The target was 5-hydroxyisourate hydrolase from bacteria.

Target sequence: MGKLTTHVLDTANGKPGTNIIISLYQRTDSGSTLIKSTTTNHDGRTDEPLLEGQSLTAGKYELVFETAQYFRAIGVEVDEIPFLDDVVIRFGLNNTEQHYHVPLLVSPYSFSTYRGS

Starting nanobody, numbered sequentially along the chain: QVQLVESGGGVVQPGRSLRLSCAASGFTFRTLFAGWYRQAPGKQRELVASIFTLTGRIYYADSVKGRFTISRDNSKNTMYLQMNSLKPEDTAVYYCAKVIPPSPDDMEMVWGQGTQVTVSS

Structure prediction before any mutation:
């Protein structure tokens, strides 16, 4: 059964990225549609997959991670206009029976993502 | 199970050098991120130097830039931190850490036990 998942690690502080707001959009020719908004849990994961089963459809997607808000909330000194604001990852899903893992390693100055599966 | 073991810590005078080692043992996955953190008494743990292994990008904290060098020897599964021109402010327990993907839908941060570095005259 296919699903879409994510996981956030805060590499600046060496810990899970906890309570980060994540929004998933589906992109179409007519614009973007919000599918889901959630927050990361204590482990930096979402409590449920972002998509699974019949809700996992082929298409273009966008994940938005509100990372600047996170760093401010945990007391990291961030400029009024942060260098990294929200982190946005645009990706495509093709095989609806596959597990797609789109994780984020993030600091105030850089981030990295990869396809885990 | 992946285990990380730090070594190379000690007591040194200001201005001297130390080289820390972080040896990985056990079943190993591809490393996504590797870094050295330090924690002084009563302070929060801070990132000192790191490598994002997918891109090869290296980061140094401003407080150690130009004095510390992070490196890896993949054949020995070992990461190093060369610490030159040591200052009393560098006194801390130093930890190595790695991020690994133990399964397709997971990331895990693995920590060593730490090695003490004390810089005093």
């Amino acid at each position: 059964m296919g699903k879409l998942t994510t996981h956030v690690l805060d590499t600046a502080n060496g810990k899970p990225g906890t309570n980060i707001i994540i929004s998933l959009y589906q992109r179409t020719d007519s614009g973007s549609t919000l599918i889901k908004s959630t927050t990361t849990n204590h482990d930096g994961r979402t409590d449920e997959p972002l998509l699974e089963g019949q809700s996992l459809t082929a298409g273009k997607y966008e994940l938005v991670f509100e990372t600047a808000q996170y760093f401010r909330a945990i007391g990291v000194e961030v400029d009024e206009i942060p260098f990294l604001d929200d982190v946005v990852i645009r990706f495509g899903l093709n095989n609806t029976e596959q597990h797609y893992h789109v994780p984020l390693l993030v600091s105030p100055y850089s981030f990295s993502t990869y396809r885990g599966s | 199970q992946v285990q990380l073991v730090e070594s190379g810590g000690g007591v040194v005078q200001p201005g001297r050098s130390l080289r820390l080692s972080c040896a990985a043992s056990g079943f190993t996955f591809r490393t996504l991120f590797a870094g050295w953190y330090r924690q002084a008494p009563g302070k929060q743990r801070e990132l000192v130097a790191s490598i994002f292994t997918l891109t090869g990008r290296i980061y140094y904290a401003d407080s150690v830039k130009g004095r510390f060098t992070i490196s890896r020897d993949n054949s020995k599964n070992t990461m190093y931190l060369q610490m030159n021109s040591l200052k009393p402010e560098d006194t801390a327990v130093y930890y190595c850490a790695k991020v690994i993907p133990p399964s397709p839908d997971d990331m895990e941060m693995v920590w060593g036990q730490g090695t003490q570095v004390t810089v005093s005259s």

Every structure and every effect on binding described here came from computation, and none was measured.

## Trial 1: L32V and P101T

We begin with L32V in the binder's CDR1 loop and P101T in CDR3, which together were predicted to bind more tightly than the starting design. The smaller valine kept leucine's contact with the target's Tyr114, while threonine settled against that same tyrosine, which proline had only grazed. Better packing around the ring may explain the gain, though neither edit was tested alone. Both were carried forward into the reference, our running best design.

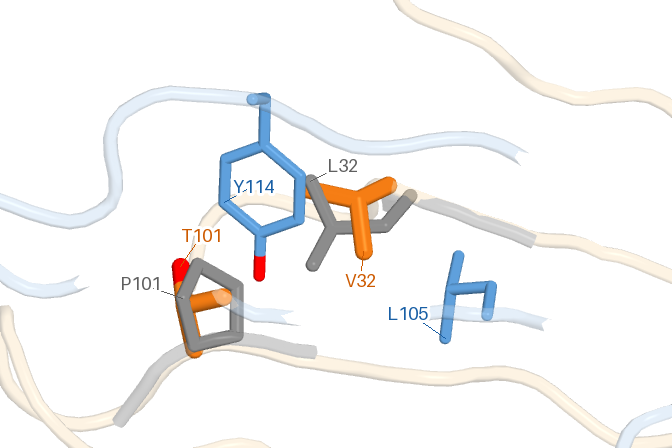
L32V and P101T beside target Leu105 and Tyr114, with old side chains in gray, new ones in orange and target residues in blue. Dashes in these pictures mark polar contacts in a single prediction; the text follows the consensus of the predictions, so the two can differ.

## Trial 2: F33N

For F33N, in CDR1, the predicted effect was strongly negative. Phenylalanine had rested against the target's Thr11, whereas asparagine merely brushed its Leu105. A short polar amide probably could not cover the surface that the ring had covered. The reference kept Phe33.

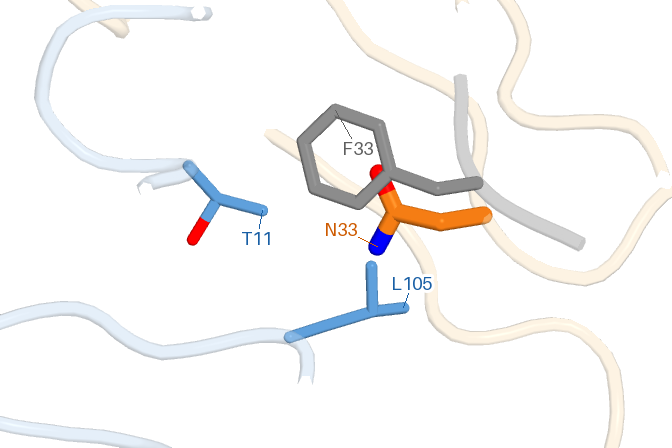
F33N with target residues Thr11 and Leu105.

## Trial 3: F33G and R57T

Pairing F33G with the CDR2 edit R57T gave a design that underperformed badly in silico. In the reference, Phe33 touched target Thr11, and Arg57 hydrogen-bonded to the backbone of target Phe111. The variant could not be placed reliably, so its contacts were unknown. Losing the ring was a plausible cause, given the previous trial, but the arginine edit may have contributed.

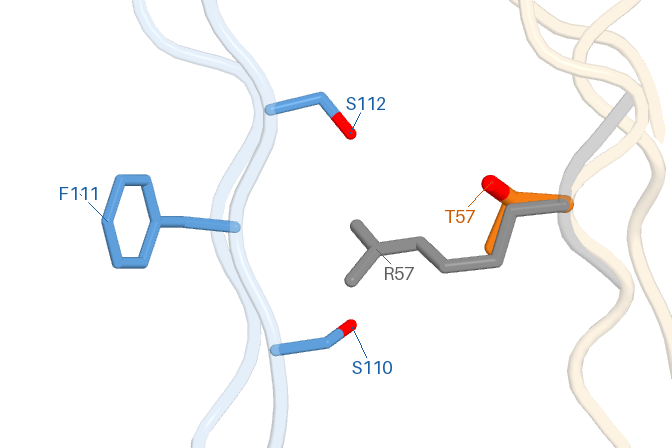
R57T near target Ser110, Phe111 and Ser112, with the variant laid onto the reference's pose.

## Trial 4: D105G

In CDR3, D105G left predicted binding about the same. The aspartate had made a backbone hydrogen bond with the target's Arg45 and leaned on its His99. Glycine instead formed a main-chain hydrogen bond with the backbone of target Gly116. One interaction may have compensated for the others, and the reference stayed as it was.

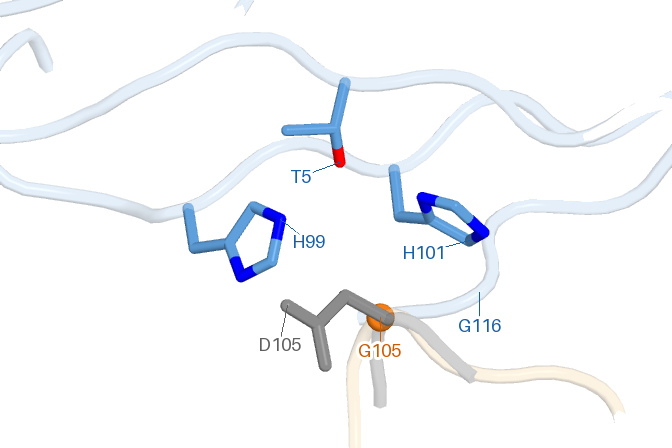
D105G among target residues Thr5, His99, His101 and Gly116.

## Trial 5: P104L

One position earlier, P104L had essentially no predicted effect and was not kept. Leucine lay against Ser117, the target's last residue, just as proline had. Apparently this contact neither needed the rigid proline ring nor profited from a larger hydrophobic group.

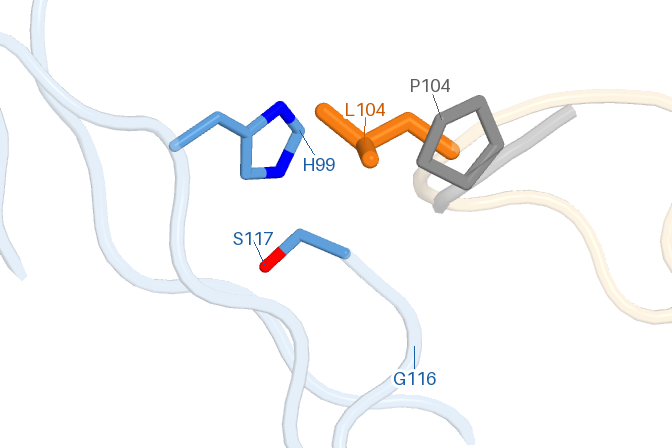
P104L alongside target His99, Gly116 and Ser117.

## Trial 6: R57G and T101V

The combination of R57G and T101V performed about as well as the reference in silico. Glycine gave up arginine's hydrogen bond to the backbone of target Phe111 and found no lasting replacement. Valine, similar in shape to threonine but without the hydroxyl, stayed against target Tyr114. This suggested that neither polar group was essential, although opposing effects could have cancelled. Neither edit was retained.

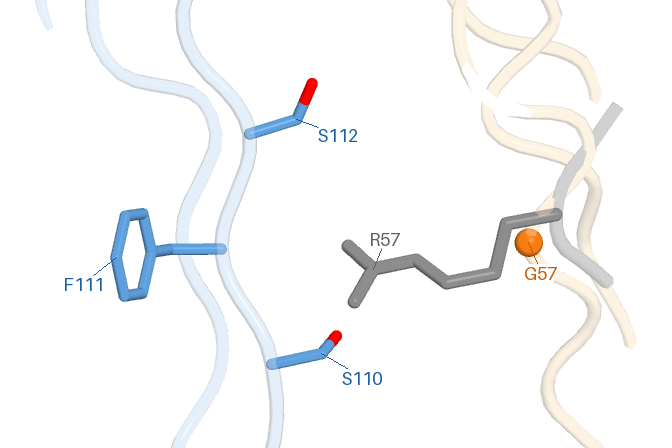
R57G facing target Ser110, Phe111 and Ser112.

## Trial 7: V32Y and M107E

Together, V32Y and M107E were expected to reduce affinity, and both were dropped. Binder position 32 still met target Tyr114. The larger rearrangement was in CDR3, where Met107 had nestled among the target's His7, Leu9, Pro103, Leu105 and Tyr114. Glutamate kept the packing with Pro103 and hydrogen-bonded with target His7, Arg45 and His101, while the binder's Pro104 lost touch with target Ser117.

The new hydrogen bonds probably did not repay the lost nonpolar packing and the cost of pulling a charge out of water, though V32Y may have shared the blame.

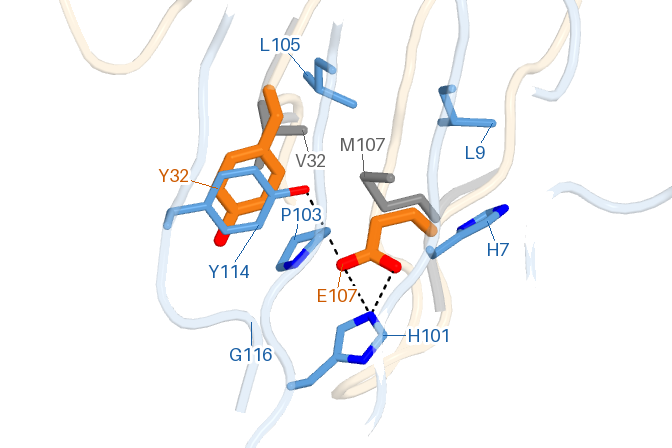
M107E and V32Y with target His7, Leu9, His101, Pro103, Leu105 and Tyr114.

## Trial 8: M107Y

With M107Y alone, the nanobody was predicted to bind more weakly. Of methionine's partners on the target, tyrosine kept only His7, and a new contact between binder Met109 and target Leu9 did not make up the difference. A flexible methionine can follow an uneven surface, which a flat, rigid ring presumably could not do here. Met107 stayed.

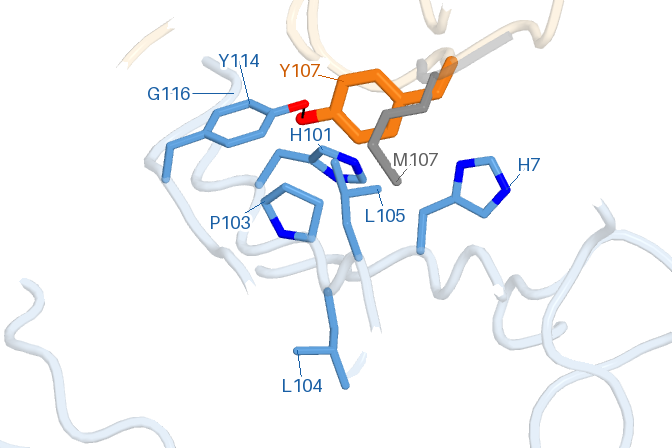
M107Y amid target residues including His7, Pro103, Leu105 and Tyr114.

## Trial 9: P104D

The predicted effect of P104D was neutral. Aspartate preserved proline's contact with target Ser117 and also reached the neighbouring Gly116. This part of CDR3 thus seemed to accept a charge as readily as a hydrophobic group, but the added contact brought no evident benefit, and the reference was unchanged.

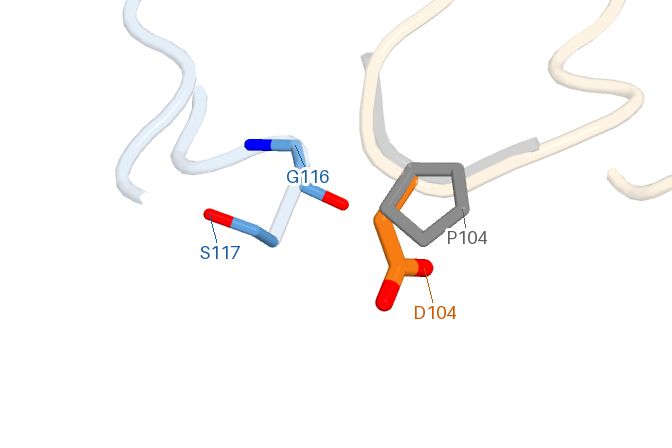
P104D next to target Gly116 and Ser117.

## Trial 10: Y59F and D105G

Combining Y59F in CDR2 with D105G was expected to leave affinity much as it was. Neither ring at binder position 59 engaged the target consistently. Gly105 again exchanged the aspartate's contacts with target Arg45 and His99 for a backbone hydrogen bond to target Gly116, and this time binder Pro104 slipped off target Ser117. The loop appeared to have several comparable arrangements. The pair was set aside.

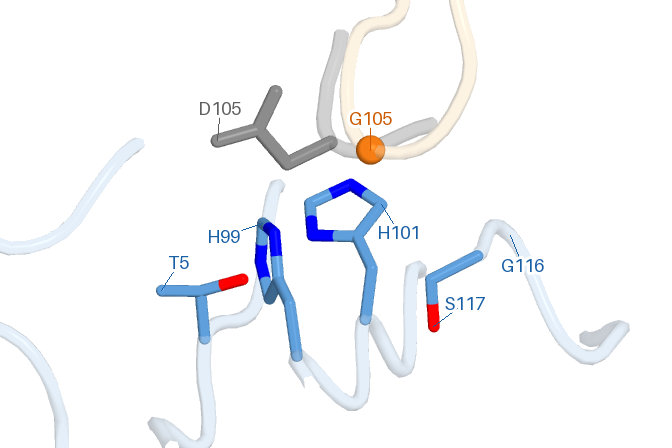
D105G with target Thr5, His99, His101, Gly116 and Ser117.

## Trial 11: P104A

P104A roughly matched the reference in silico, so proline remained. Even alanine's lone methyl group was compatible with the contact to target Ser117. With leucine, aspartate and alanine all tolerated, side-chain identity seemed to matter little at this binder position.

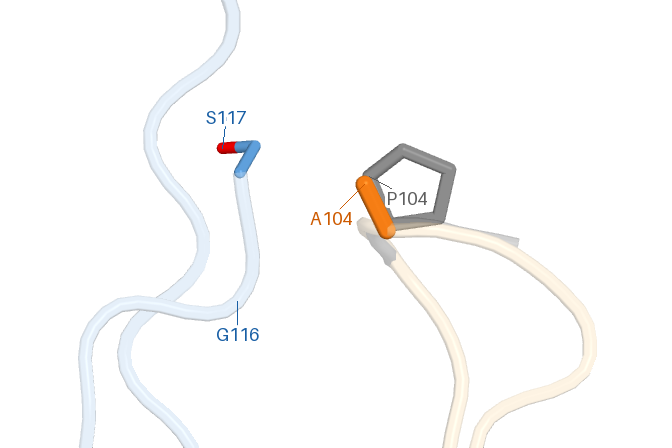
P104A beside target Gly116 and Ser117.

## Trial 12: R30F

Back in CDR1, R30F made no appreciable difference to predicted binding and was not adopted. Arginine had only skimmed target Tyr114, and phenylalanine found no stable partner. Elsewhere, binder Phe52 lost its contact with target Leu105. Position 30 probably lay too far toward the rim for an aromatic ring to be useful.

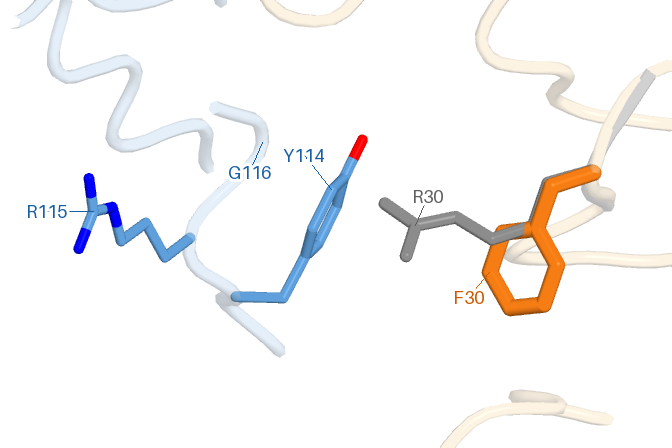
R30F near target Tyr114, Arg115 and Gly116.

## Trial 13: F33W

F33W was expected to enhance affinity. Tryptophan held on to phenylalanine's contact with the target's Thr11 and extended to its Leu105, although binder Asp105 stopped packing against target His99. The larger indole ring likely bridged the loop threonine and the strand leucine, burying more nonpolar surface. That reading also fitted the poor results with asparagine and glycine here. Trp33 joined Val32 and Thr101 in the new reference.

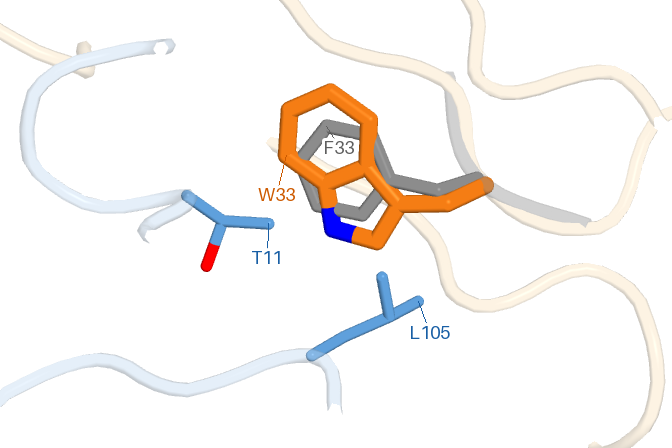
F33W with target residues Thr11 and Leu105.

## Trial 14: F52M and M107L

The design carrying F52M in CDR2 and M107L in CDR3 underperformed in silico and was discarded. Binder Phe52 had touched the target's Leu105, Ser112 and Tyr114, and methionine no longer reached the leucine. At binder position 107, leucine retained target His7, Leu9 and Pro103, but lost Leu105, Tyr114 and a backbone hydrogen bond with Arg45. Binder Asp105 regained its packing with target His99.

Notice that both replacements were hydrophobic, yet both withdrew from target Leu105. Shape and reach seemed to matter, though the loss could not be assigned to either edit.

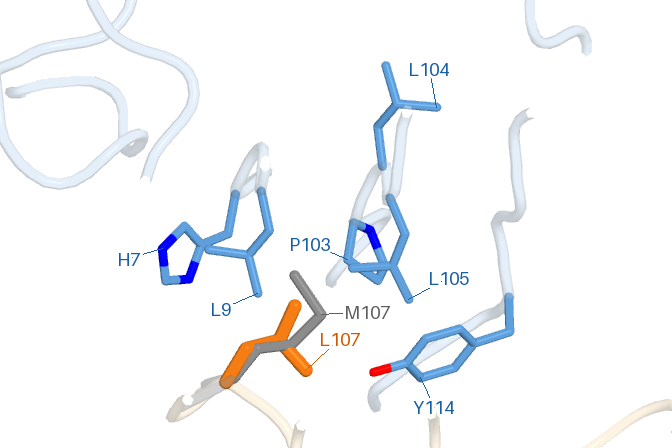
M107L among target His7, Leu9, Pro103, Leu104, Leu105 and Tyr114.

## Trial 15: D106N

Removing a charge from CDR3 with D106N left computed affinity about level. The salt bridge to target Arg45 became a hydrogen bond. Next door, binder Asp105 lost a hydrogen bond to the target's His99 and came to rest on its His101. A neutral polar partner apparently served the arginine about as well as a charged one, and the reference kept Asp106.

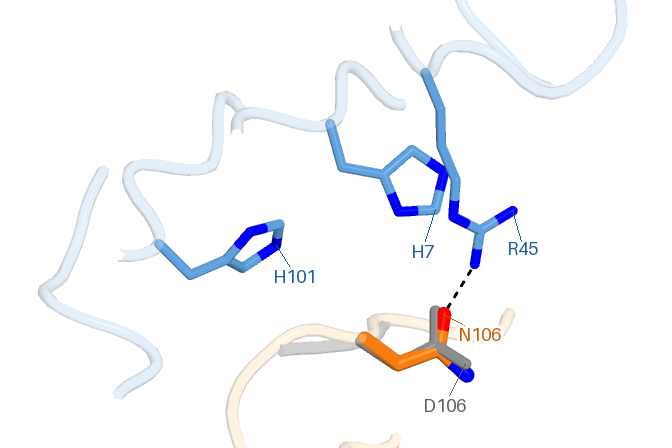
D106N with target His7, Arg45 and His101.

## Trial 16: V32Q and F52Q

For V32Q with F52Q, the predicted effect was negative, and neither was carried forward. Binder Gln32 still lay against target Tyr114. Gln52, however, only brushed the target's Phe111 and Ser112, where phenylalanine had covered Leu105, Ser112 and Tyr114. Binder Leu54 also lost target Tyr114, while binder Val99 picked up target Leu105. The contacts pointed to the swap of an aromatic face for a polar amide as the likelier cause, without isolating it.

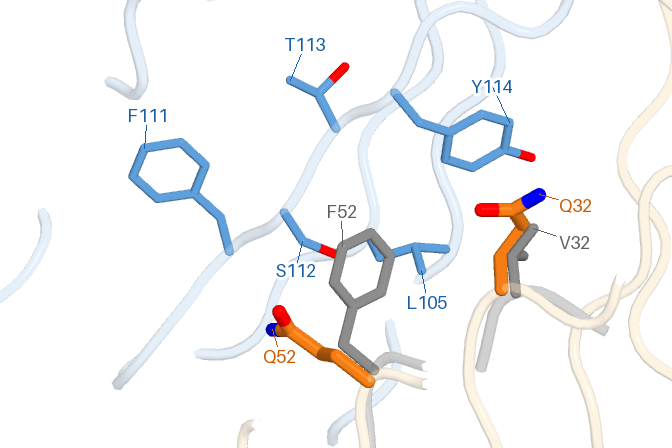
F52Q and V32Q beside target Leu105, Phe111, Ser112, Thr113 and Tyr114.

## Trial 17: W33L and F52G

A variant with W33L and F52G was predicted to bind far more weakly. In the reference, both rings met the target's Leu105, with Trp33 also covering target Thr11 and Phe52 covering target Ser112 and Tyr114. No dependable bound arrangement emerged for the variant. Removing so much aromatic surface at once plausibly undermined the interface, and the reference retained both rings.

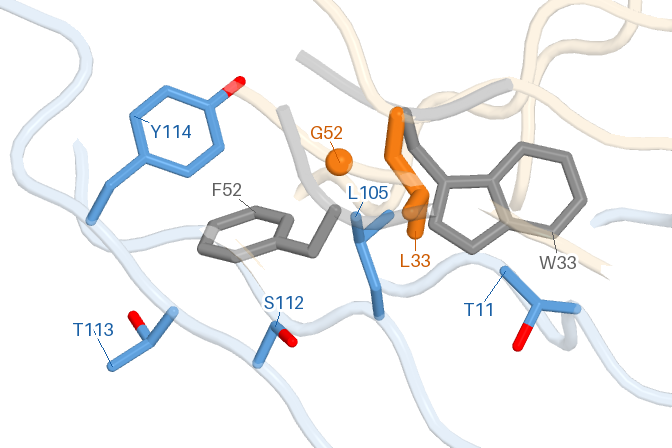
F52G and W33L, overlaid on the reference's pose, with target Thr11, Leu105, Ser112, Thr113 and Tyr114.

## Trial 18: M109F

M109F, late in CDR3, outperformed the reference in silico. Methionine had touched only the target's Gly14, whereas phenylalanine spread across its Leu9, Thr11, Gly14 and Lys15. Glycine leaves the backbone exposed, so a flat ring could plausibly lie close while reaching the surrounding side chains. That seemed to outweigh the loss of binder Met107's backbone hydrogen bond with target Arg45. Phe109 entered the reference.

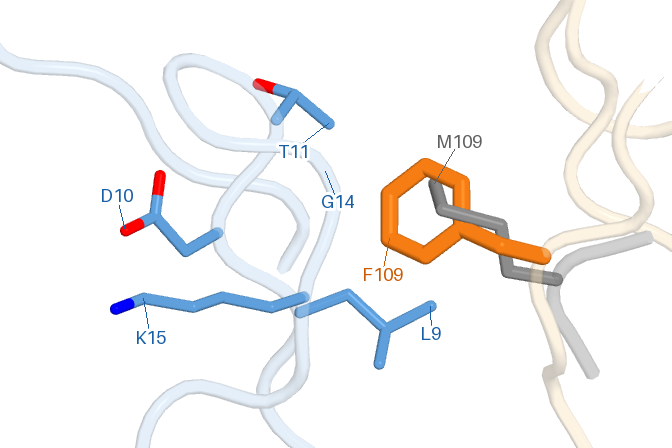
M109F with target Leu9, Asp10, Thr11, Gly14 and Lys15.

## Trial 19: V99W and F109K

The CDR3 edits V99W and F109K were expected to reduce affinity sharply, and were rejected. Binder Val99 and Phe109 had shared the target's Leu9, with the ring extending over target Thr11, Gly14 and Lys15. The variant's placement was too uncertain to reveal new contacts. Tryptophan may have crowded a space suited to valine, lysine may have put a positive charge beside target Lys15, or both may have happened.

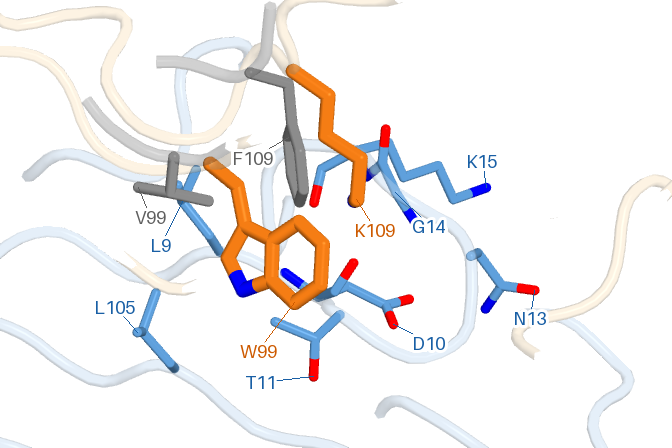
F109K and V99W, overlaid on the reference's pose, with target residues including Leu9, Thr11, Gly14, Lys15 and Leu105.

## What this target wanted

The best design overall came from trial 18. It carried L32V, F33W, P101T and M109F, and was predicted to bind far more tightly than the start, with a confidently modelled interface.

Final sequence: QVQLVESGGGVVQPGRSLRLSCAASGFTFRTVWAGWYRQAPGKQRELVASIFTLTGRIYYADSVKGRFTISRDNSKNTMYLQMNSLKPEDTAVYYCAKVITPSPDDMEFVWGQGTQVTVSS

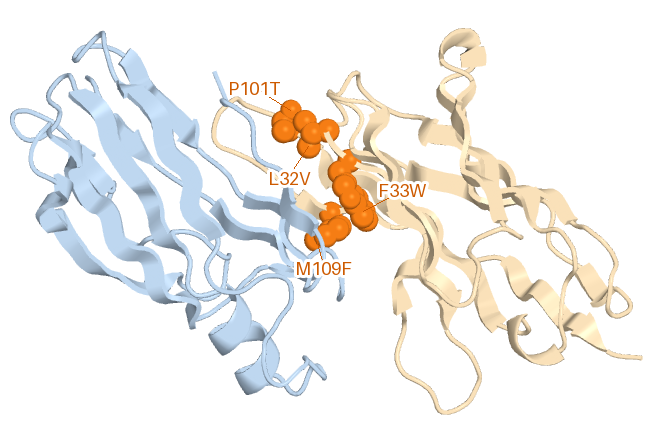
The whole final complex, with the target in pale blue, the binder in pale orange and the side chains that differ from the start as orange spheres.

The predictions favored close, mostly nonpolar packing across the target's Leu9, Thr11, Leu105 and Tyr114 and over its Gly14. The clearest evidence was for tryptophan at binder position 33 and phenylalanine at 109, each of which helped as a single edit, and for keeping the flexible methionine at 107. Paired edits lent less direct support to the binder's aromatic Phe52, its compact Val99, and Val32 together with Thr101, although Thr101 was not among the final contacts.

Polar contacts surrounded this patch, with binder Arg57 bonding to target Ser110, Phe111 and Ser112, and binder Asp105 and Asp106 engaging target Arg45. Each of these binder positions tolerated a replacement, as did 30, 59 and 104. The binder's Tyr37, Leu54 and Trp111 also touched the target but were never varied.

The predictions argued against small or polar residues in place of the binder's rings at 33 and 52, against tyrosine at 107 and probably glutamate or leucine too, and against combining bulk at 99 with a positive charge at 109. Above all, they favored aromatic side chains that kept an existing contact while reaching the target surface next to it.